# Editing a minibinder against a SoxYZ-like carrier

The target, a quinoprotein dehydrogenase-associated SoxYZ-like carrier from Alphaproteobacteria, offers its binder a surface made mostly of β-strands, where nonpolar side chains lie among charged ones. A helical minibinder of 90 residues covers it.

Target sequence: MFRYGLSLCATLLAGAALAADTPQVPLDDPFASGMWEDHQIAILGDPADIRFDDRVRVFAPAAAEDAFHVPLLIDATAIPDVEEIVVTADYGPIPKILSYFPGEAQAKLALRFKIDQATAVRASVRTKSGSWHVGGTLIDAAGGGCTAPAEAYASDDWEEKLGEIHGRLWAATGRARLIVDHPMDTGLADGIPVFIIRDLSFTNDAGQELARLALSEPVNEDPAFTLYFDPARMPPLLHVSGRDNNGNQIAGTLTGEEVN

Starting binder sequence: RRFRDIFRKFDRETLKELFKQFLQEHDEYDEFPPGEIDKLVDKLFDQIERYFEKLFKNKNLDSDEFYEMMEEIFELYLDEFEDEKYRRRR

Computed backbone of the complex, before any changes:
């Protein structure tokens, strides 16, 4: 009984200490969805230091007329020392959309995702100190974006184009935009398994990672992203690399000229 | 200046012209064929206008806050322009 008794006592004391020392989950969820506590635990790792913060701004159409390509712009540049931005939808079969690690880029990201139903969309921003700052917006939608097959398969040349990167840099504004040819299947369409890009890494000519994305299934097909840099720190070339869940390589370089 | 005062003076054509100027500053305007920009702007602007009305209704913004948020909304719809460019090349 020594091992069990000691483990039980430590567990009970740790449980009591966690209940006593852990700040409450934010008391006033502005979206009142009922899913937020579960997502804090399952997706954010049950952080002790979390709050709603007006400085985390999320822009989206009030109503999604195209459930397959819902645009989002997240601006957390008013939060210092951002390490990660986690994007979630409160309702849907797969609540996590992506994680963004801005690194040397600004804490600002444009993306598109597939919406399943009307929902709050949240950006949860983690700082170097371990604090979380949450913003969001409500999107009205008819839904169904997560259960349809990708339209990319209708093209005769989709396999030849798989993983091609299109886009460019705008040095004057510090803006980098890319689109990657990829079906991004959620695994929820009948007979179609999950098929997604998992990660995109953005590096300079010295091989330094400047930013990183970790993608989940609701990111739209032919995923598109805009990254933002301080114009004074904008690289002249931005190398993009990544892999999908079938081991296909994604690689390309963004320049001041449009890349086909 | 408070958003309620600014918004009462805005009309659709003024806001639409600001969006076109924003596109020109981002070097996107010259990449479209003549006439297609106007069609795309018209198509997207109903969404933009409704967004401004919903977002800024009852908000108490000064003029700097208003223009910052206006630019963020315009950036959201700049990506829709670039999606159309990508689709036309395919």

The target's F59, A60, P71, L72 and L73 form a hydrophobic patch. The covered surface also includes the basic R57, K108, R112, R175 and R177, the acidic D75 and the aromatic W170. The binder lays its acid-rich fourth helix across this face, while its third helix meets the target's loop at A60 to A62. All structures and outcomes here come from computational modelling of the interface, not from measurement.

Each mutant is made from, and compared with, the best design so far. Edits always refer to the binder.

## E28P and E31D

Both glutamates sit in a binder loop. E28 rests against the target's W170 and pairs with R175, while E31 pairs with the target's R168 and lies near the like-charged E258.

The mutant is predicted to bind worse and is set aside. The model cannot place it reliably, so its contacts are unknown. Proline removes a charge and restricts the backbone, and aspartate shortens an acid's reach; either could be responsible.

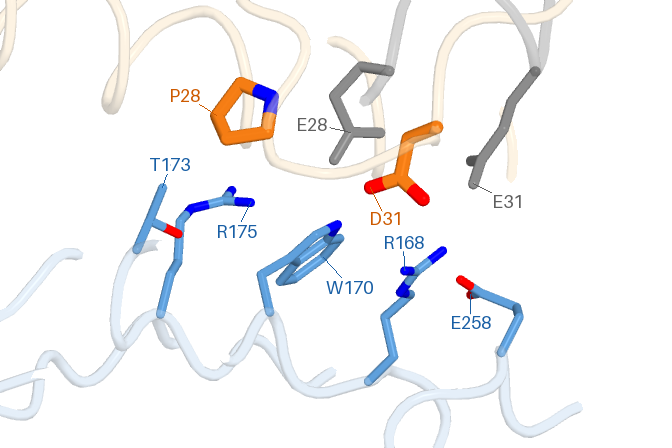
E28P and E31D laid onto the earlier pose, with old side chains in gray, new ones in orange and the target's R168, W170, T173, R175 and E258 in blue. In every panel, a dashed line is a polar contact in that particular model; a bond that most other predictions lack is treated as absent in the text.

## L18F

L18, in the binder's second helix, makes no lasting contact with the target.

Predicted affinity is essentially unchanged, and the edit is not kept. F18 also stays clear of the target, which probably explains why the extra bulk matters little.

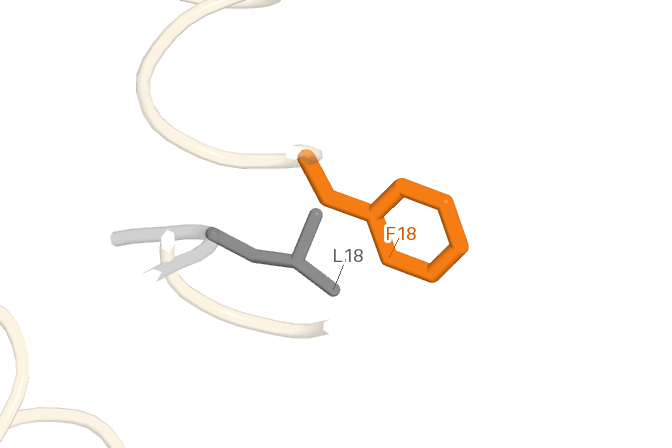
L18F, with no target residue near enough to be drawn.

## E75A

The binder's E75, in the fourth helix, forms a salt bridge with the target's K108.

This mutant is predicted to bind about as well, so glutamate stays. A75 only grazes the target's L73 and Y228. The bridge seems dispensable here, perhaps because the binder's E72 also pairs with K108.

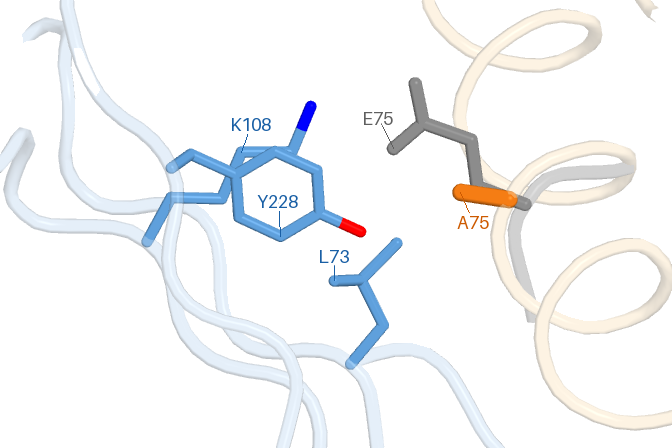
E75A with the target's L73, K108 and Y228.

## Y77M

Y77, also in the fourth helix, just brushes the target's P61.

There is no clear predicted gain or loss, and the edit is dropped. M77 makes no persistent contact, and the binder's D79 loses its links to the target's R175 and T226. The tyrosine ring appears to contribute little.

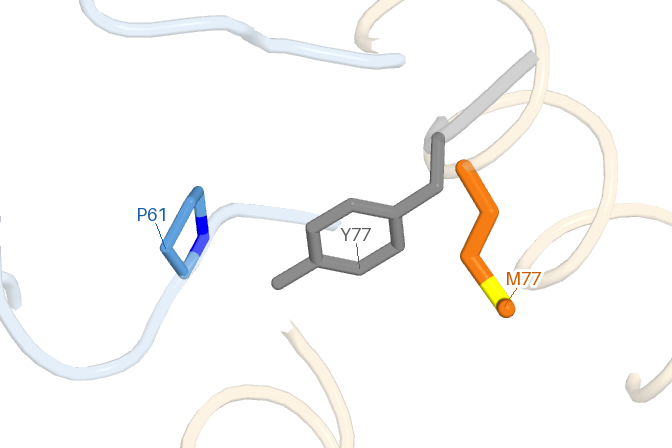
Y77M beside the target's P61.

## E68L and R89L

These edits replace charged residues at opposite ends of the fourth helix. E68 pairs with the target's R57, and R89 with its E258.

Predicted affinity decreases, and neither edit is kept. The binder adopts a different pose, with L68 against the target's F59, P71, L72 and L73, and L89 out of contact. The salt bridges may have helped hold the helix in register, leaving an added leucine free to draw it elsewhere, but the two edits cannot be separated.

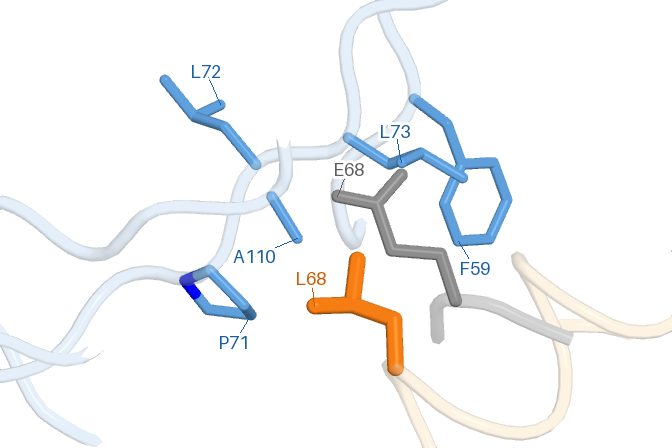
E68L, with the old binder laid onto the new pose, near the target's F59, P71, L72, L73 and A110.

## L55Q

L55, in the third helix, lightly touches the target's F59.

Predicted binding holds level, and leucine remains. Q55 forms a hydrogen bond with the target's T137, while the binder's E82 loses its salt bridge to R177. An exposed hydrogen bond competes with water, so it may add little.

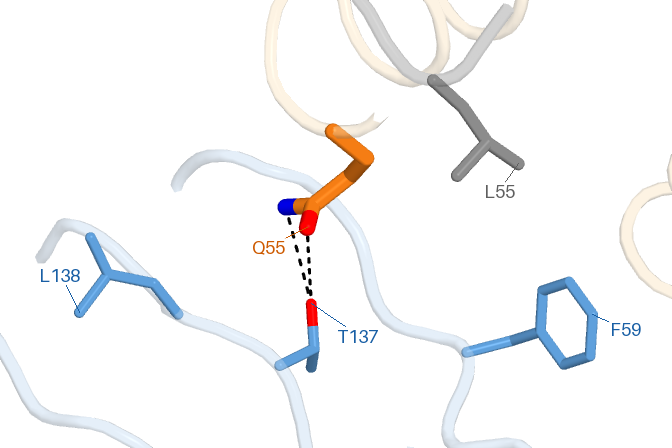
L55Q with the target's F59, T137 and L138.

## Y51F and E82Y

Y51, in the third helix, lies against the target's F59 and A60 and hydrogen-bonds to the A60 backbone. E82, in the fourth, forms salt bridges with the target's R175 and R177.

Together the edits leave predicted affinity about the same, and they are not adopted. F51 keeps only the F59 contact. Y82 settles against the target's W170, R177, I179 and E258, hydrogen-bonding to the last. New aromatic packing may offset the lost polar contacts.

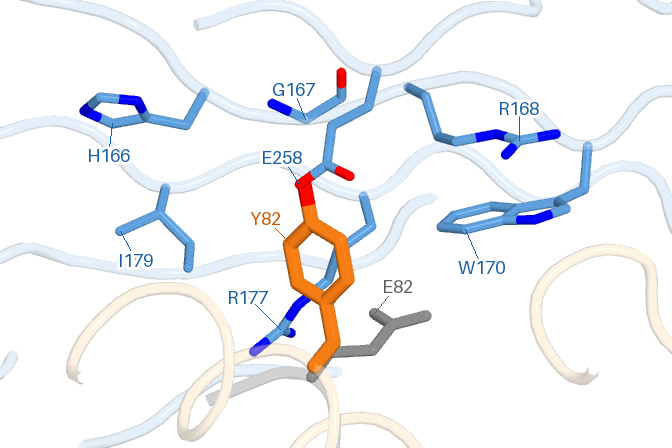
E82Y in the double mutant, with the target's H166, G167, R168, W170, R177, I179 and E258.

## E82Y

Here the binder's E82, partner of the target's R175 and R177, is replaced alone.

The prediction again shows no real difference, so E82 stays. Y82 lies against the target's W170 and R177, apparently an even trade of salt bridges for ring contacts. By comparison with the double mutant, the hydroxyl of the binder's Y51 also seems to be worth little.

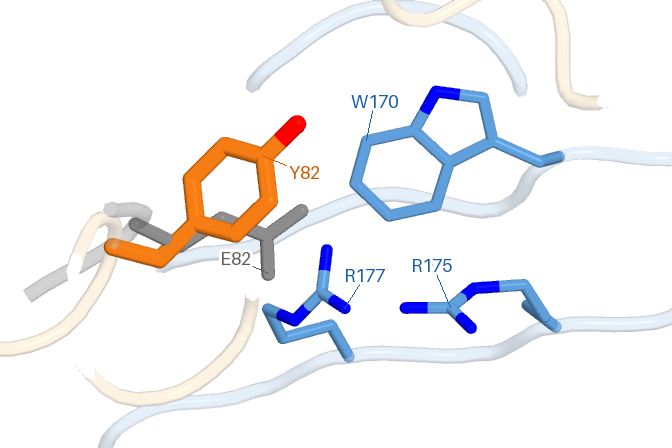
E82Y with the target's W170, R175 and R177.

## H26F

H26, in the binder's second helix, makes glancing contact with the target's W170 and T173.

The result is a large predicted loss, and the mutant is discarded. No dependable pose emerges, so contacts cannot explain it. A larger, wholly nonpolar ring might crowd this edge of the interface or disturb the binder's neighboring loop.

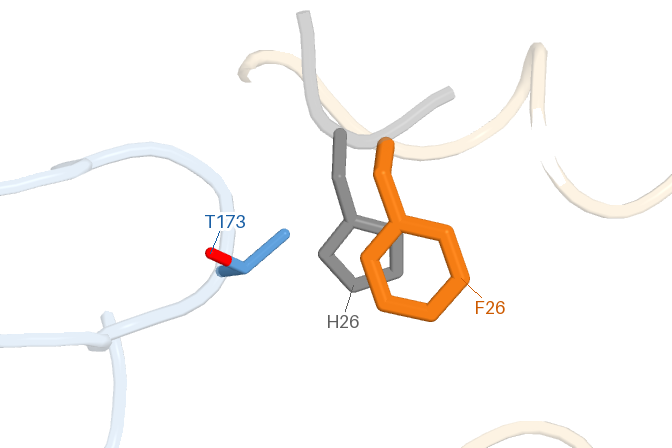
H26F laid onto the earlier pose, beside the target's T173.

## E72N

The binder's E72, in the fourth helix, forms salt bridges with the target's R57 and K108 and lies against F59 and L73. It also presses against the target's D75, another acid.

The mutant is predicted to bind better and becomes the best design so far. N72 keeps the F59 and L73 contacts and hydrogen-bonds to D75 and K108. A neutral amide can both donate and accept hydrogen bonds, which suits a site of mixed charge. Turning repulsion from D75 into a hydrogen bond probably outweighs the lost salt bridges.

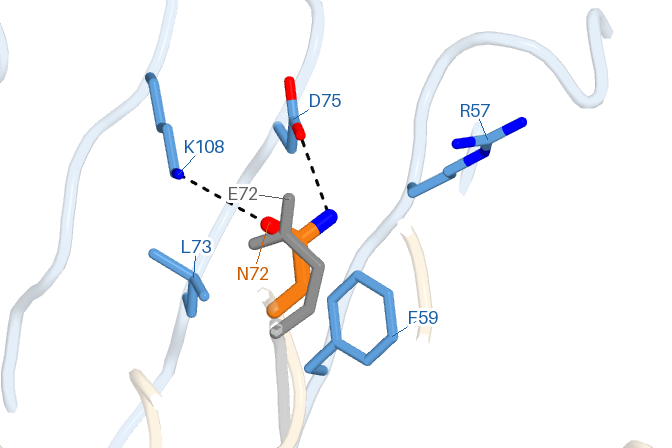
E72N among the target's R57, F59, L73, D75 and K108.

## Y51L

In the design carrying N72, the binder's Y51 rests on the target's A60 and hydrogen-bonds to its backbone.

Predicted affinity increases, and L51 is carried forward with N72. Leucine keeps the A60 contact without the hydrogen bond. Nearby, the binder's R50 gains a salt bridge to the target's E65, and its K54 gains contact with A62 and a hydrogen bond to T137. Since phenylalanine brought no evident benefit earlier, replacing the ring with a more compact side chain may be what lets the third helix settle.

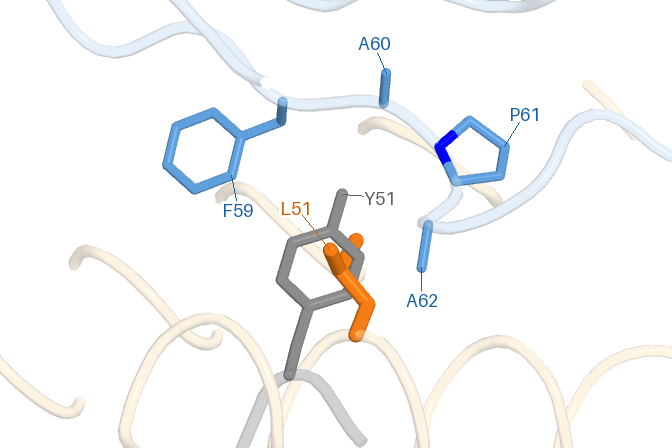
Y51L with the target's F59, A60, P61 and A62.

## L18F with L51 and N72

The binder's L18 still sits away from the target in the best design so far.

The mutant brings no appreciable change in predicted affinity and is left behind. F18 again finds no partner on the target, suggesting that this position has little part in recognition.

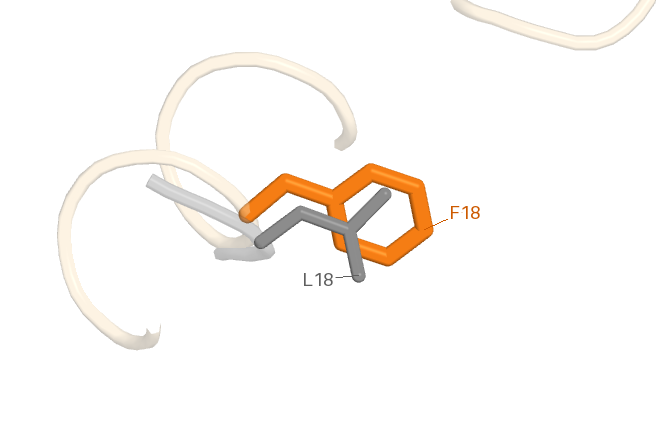
L18F in the design carrying L51 and N72, with no target residue within drawing range.

## K54M

The binder's K54, in the third helix, lies along the target's A62 and hydrogen-bonds to T137 and the backbone of L138.

A predicted loss follows, so lysine is retained. M54 preserves the A62 contact but neither hydrogen bond. Methionine mimics lysine's hydrocarbon stem, which points to the missing amino group as the likely cause.

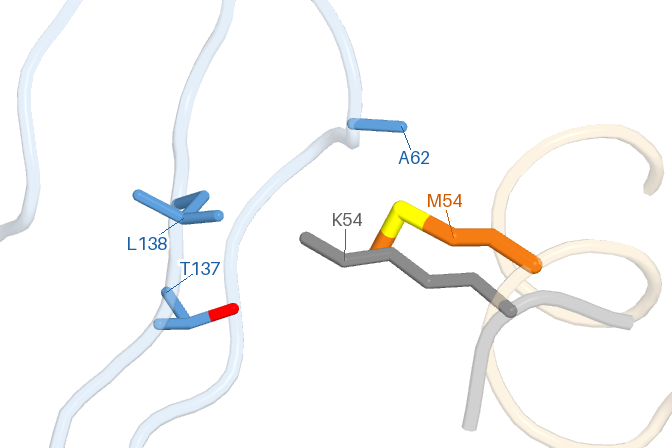
K54M with the target's A62, T137 and L138.

## L51V and L78I

The binder's L51 sits against the target's A60, and its L78, in the fourth helix, against the target's R175.

This mutant is predicted to bind worse and goes no further. V51 only skims A60 and A62, and I78 scarcely reaches R175. The binder's E80 and R89 also lose salt bridges. Valine is shorter than leucine, and both new residues branch close to the backbone, so looser packing is plausible, though neither edit can be singled out.

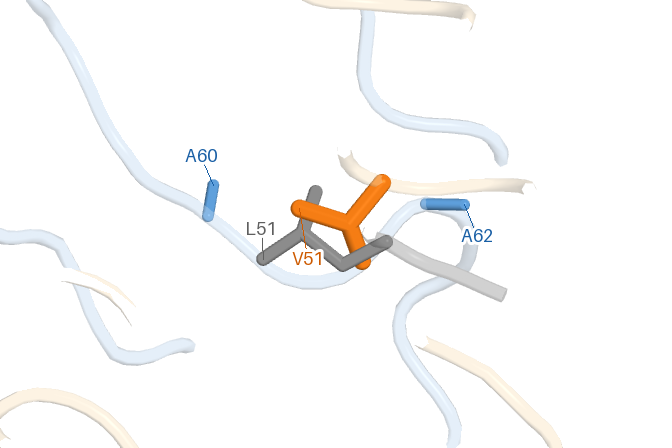
L51V beside the target's A60 and A62.

## I6Y and M69I

I6, in the binder's first helix, lies away from the target. M69, in the fourth, has only slight contact with the target's R57 and F59.

The pair yields a predicted gain, and both edits join L51 and N72 in the best design so far. Y6 remains off the interface, and I69 touches the same residues just as lightly. The contacts do not account for the gain, which may come from either edit altering the binder's own packing.

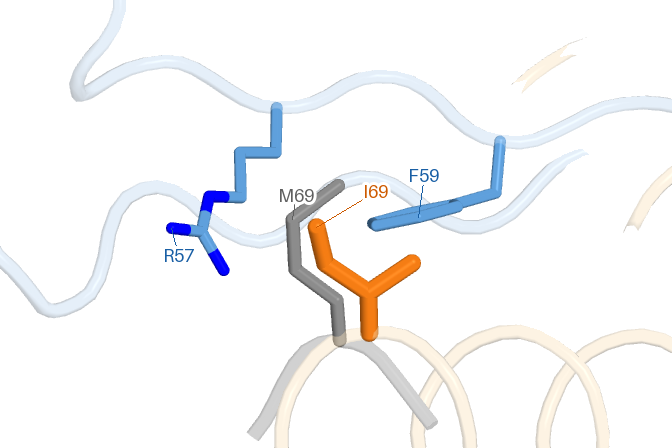
M69I near the target's R57 and F59.

## E75A with Y6, L51, I69 and N72

The binder's E75 now rests against the target's L73 instead of pairing with K108.

Predicted affinity decreases, and E75 is kept. A75 makes only faint contact with the target's L73 and Y228, although the binder's N72 regains a hydrogen bond to K108. The same edit was neutral when E75 served as a salt bridge partner. Its stem now seems to supply packing that alanine cannot, showing how an edit's effect can depend on the rest of the design.

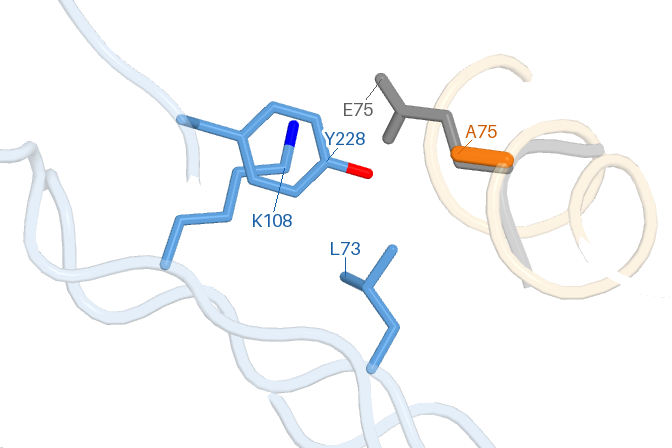
E75A in the design carrying four edits, with the target's L73, K108 and Y228.

## The final design

The best design overall carries I6Y, Y51L, M69I and E72N. It is predicted to bind far better than the starting binder, and its interface is modelled with confidence.

Final binder sequence: RRFRDYFRKFDRETLKELFKQFLQEHDEYDEFPPGEIDKLVDKLFDQIERLFEKLFKNKNLDSDEFYEIMENIFELYLDEFEDEKYRRRR

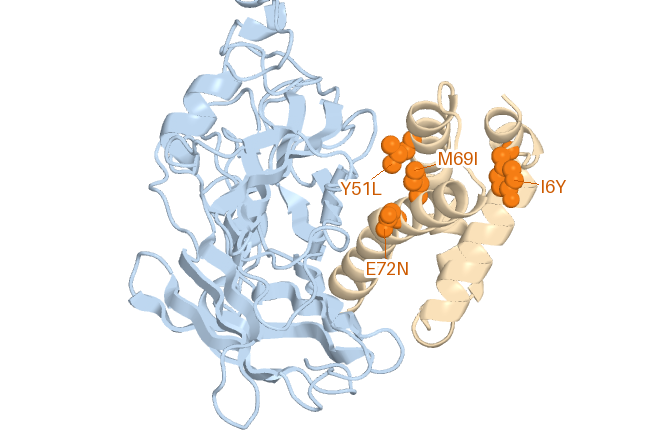
The final complex, with the target in pale blue, the binder in pale orange and the side chains that differ from the start as orange spheres.

## What this target wants from a binder

The predictions favor a helix that covers the hydrophobic patch and matches the charges around it. In the final model, the binder's L76 occupies the patch, and its E68, D79, E80, E82 and D83 pair with the target's R57, R112, R175 and R177. Its Y86 lies against the target's H166 and I179 and hydrogen-bonds to D181. Most of these positions were never edited, so their roles rest on modelled contacts alone.

The clearest predicted preferences are for a neutral amide at binder position 72, beside the target's D75; leucine at 51, against A60; and lysine at 54, reaching T137 and L138. In the final setting, position 75 favors glutamate over alanine, probably for its reach to L73. Y6 and I69 are favored as a pair, while positions 18, 55, 77 and 82 tolerate the replacements tried.

The predictions argue against an acid next to the target's D75 and, strongly, against phenylalanine at binder position 26. They also disfavor three paired changes: proline and aspartate at 28 and 31, leucines at 68 and 89, and β-branched residues at 51 and 78.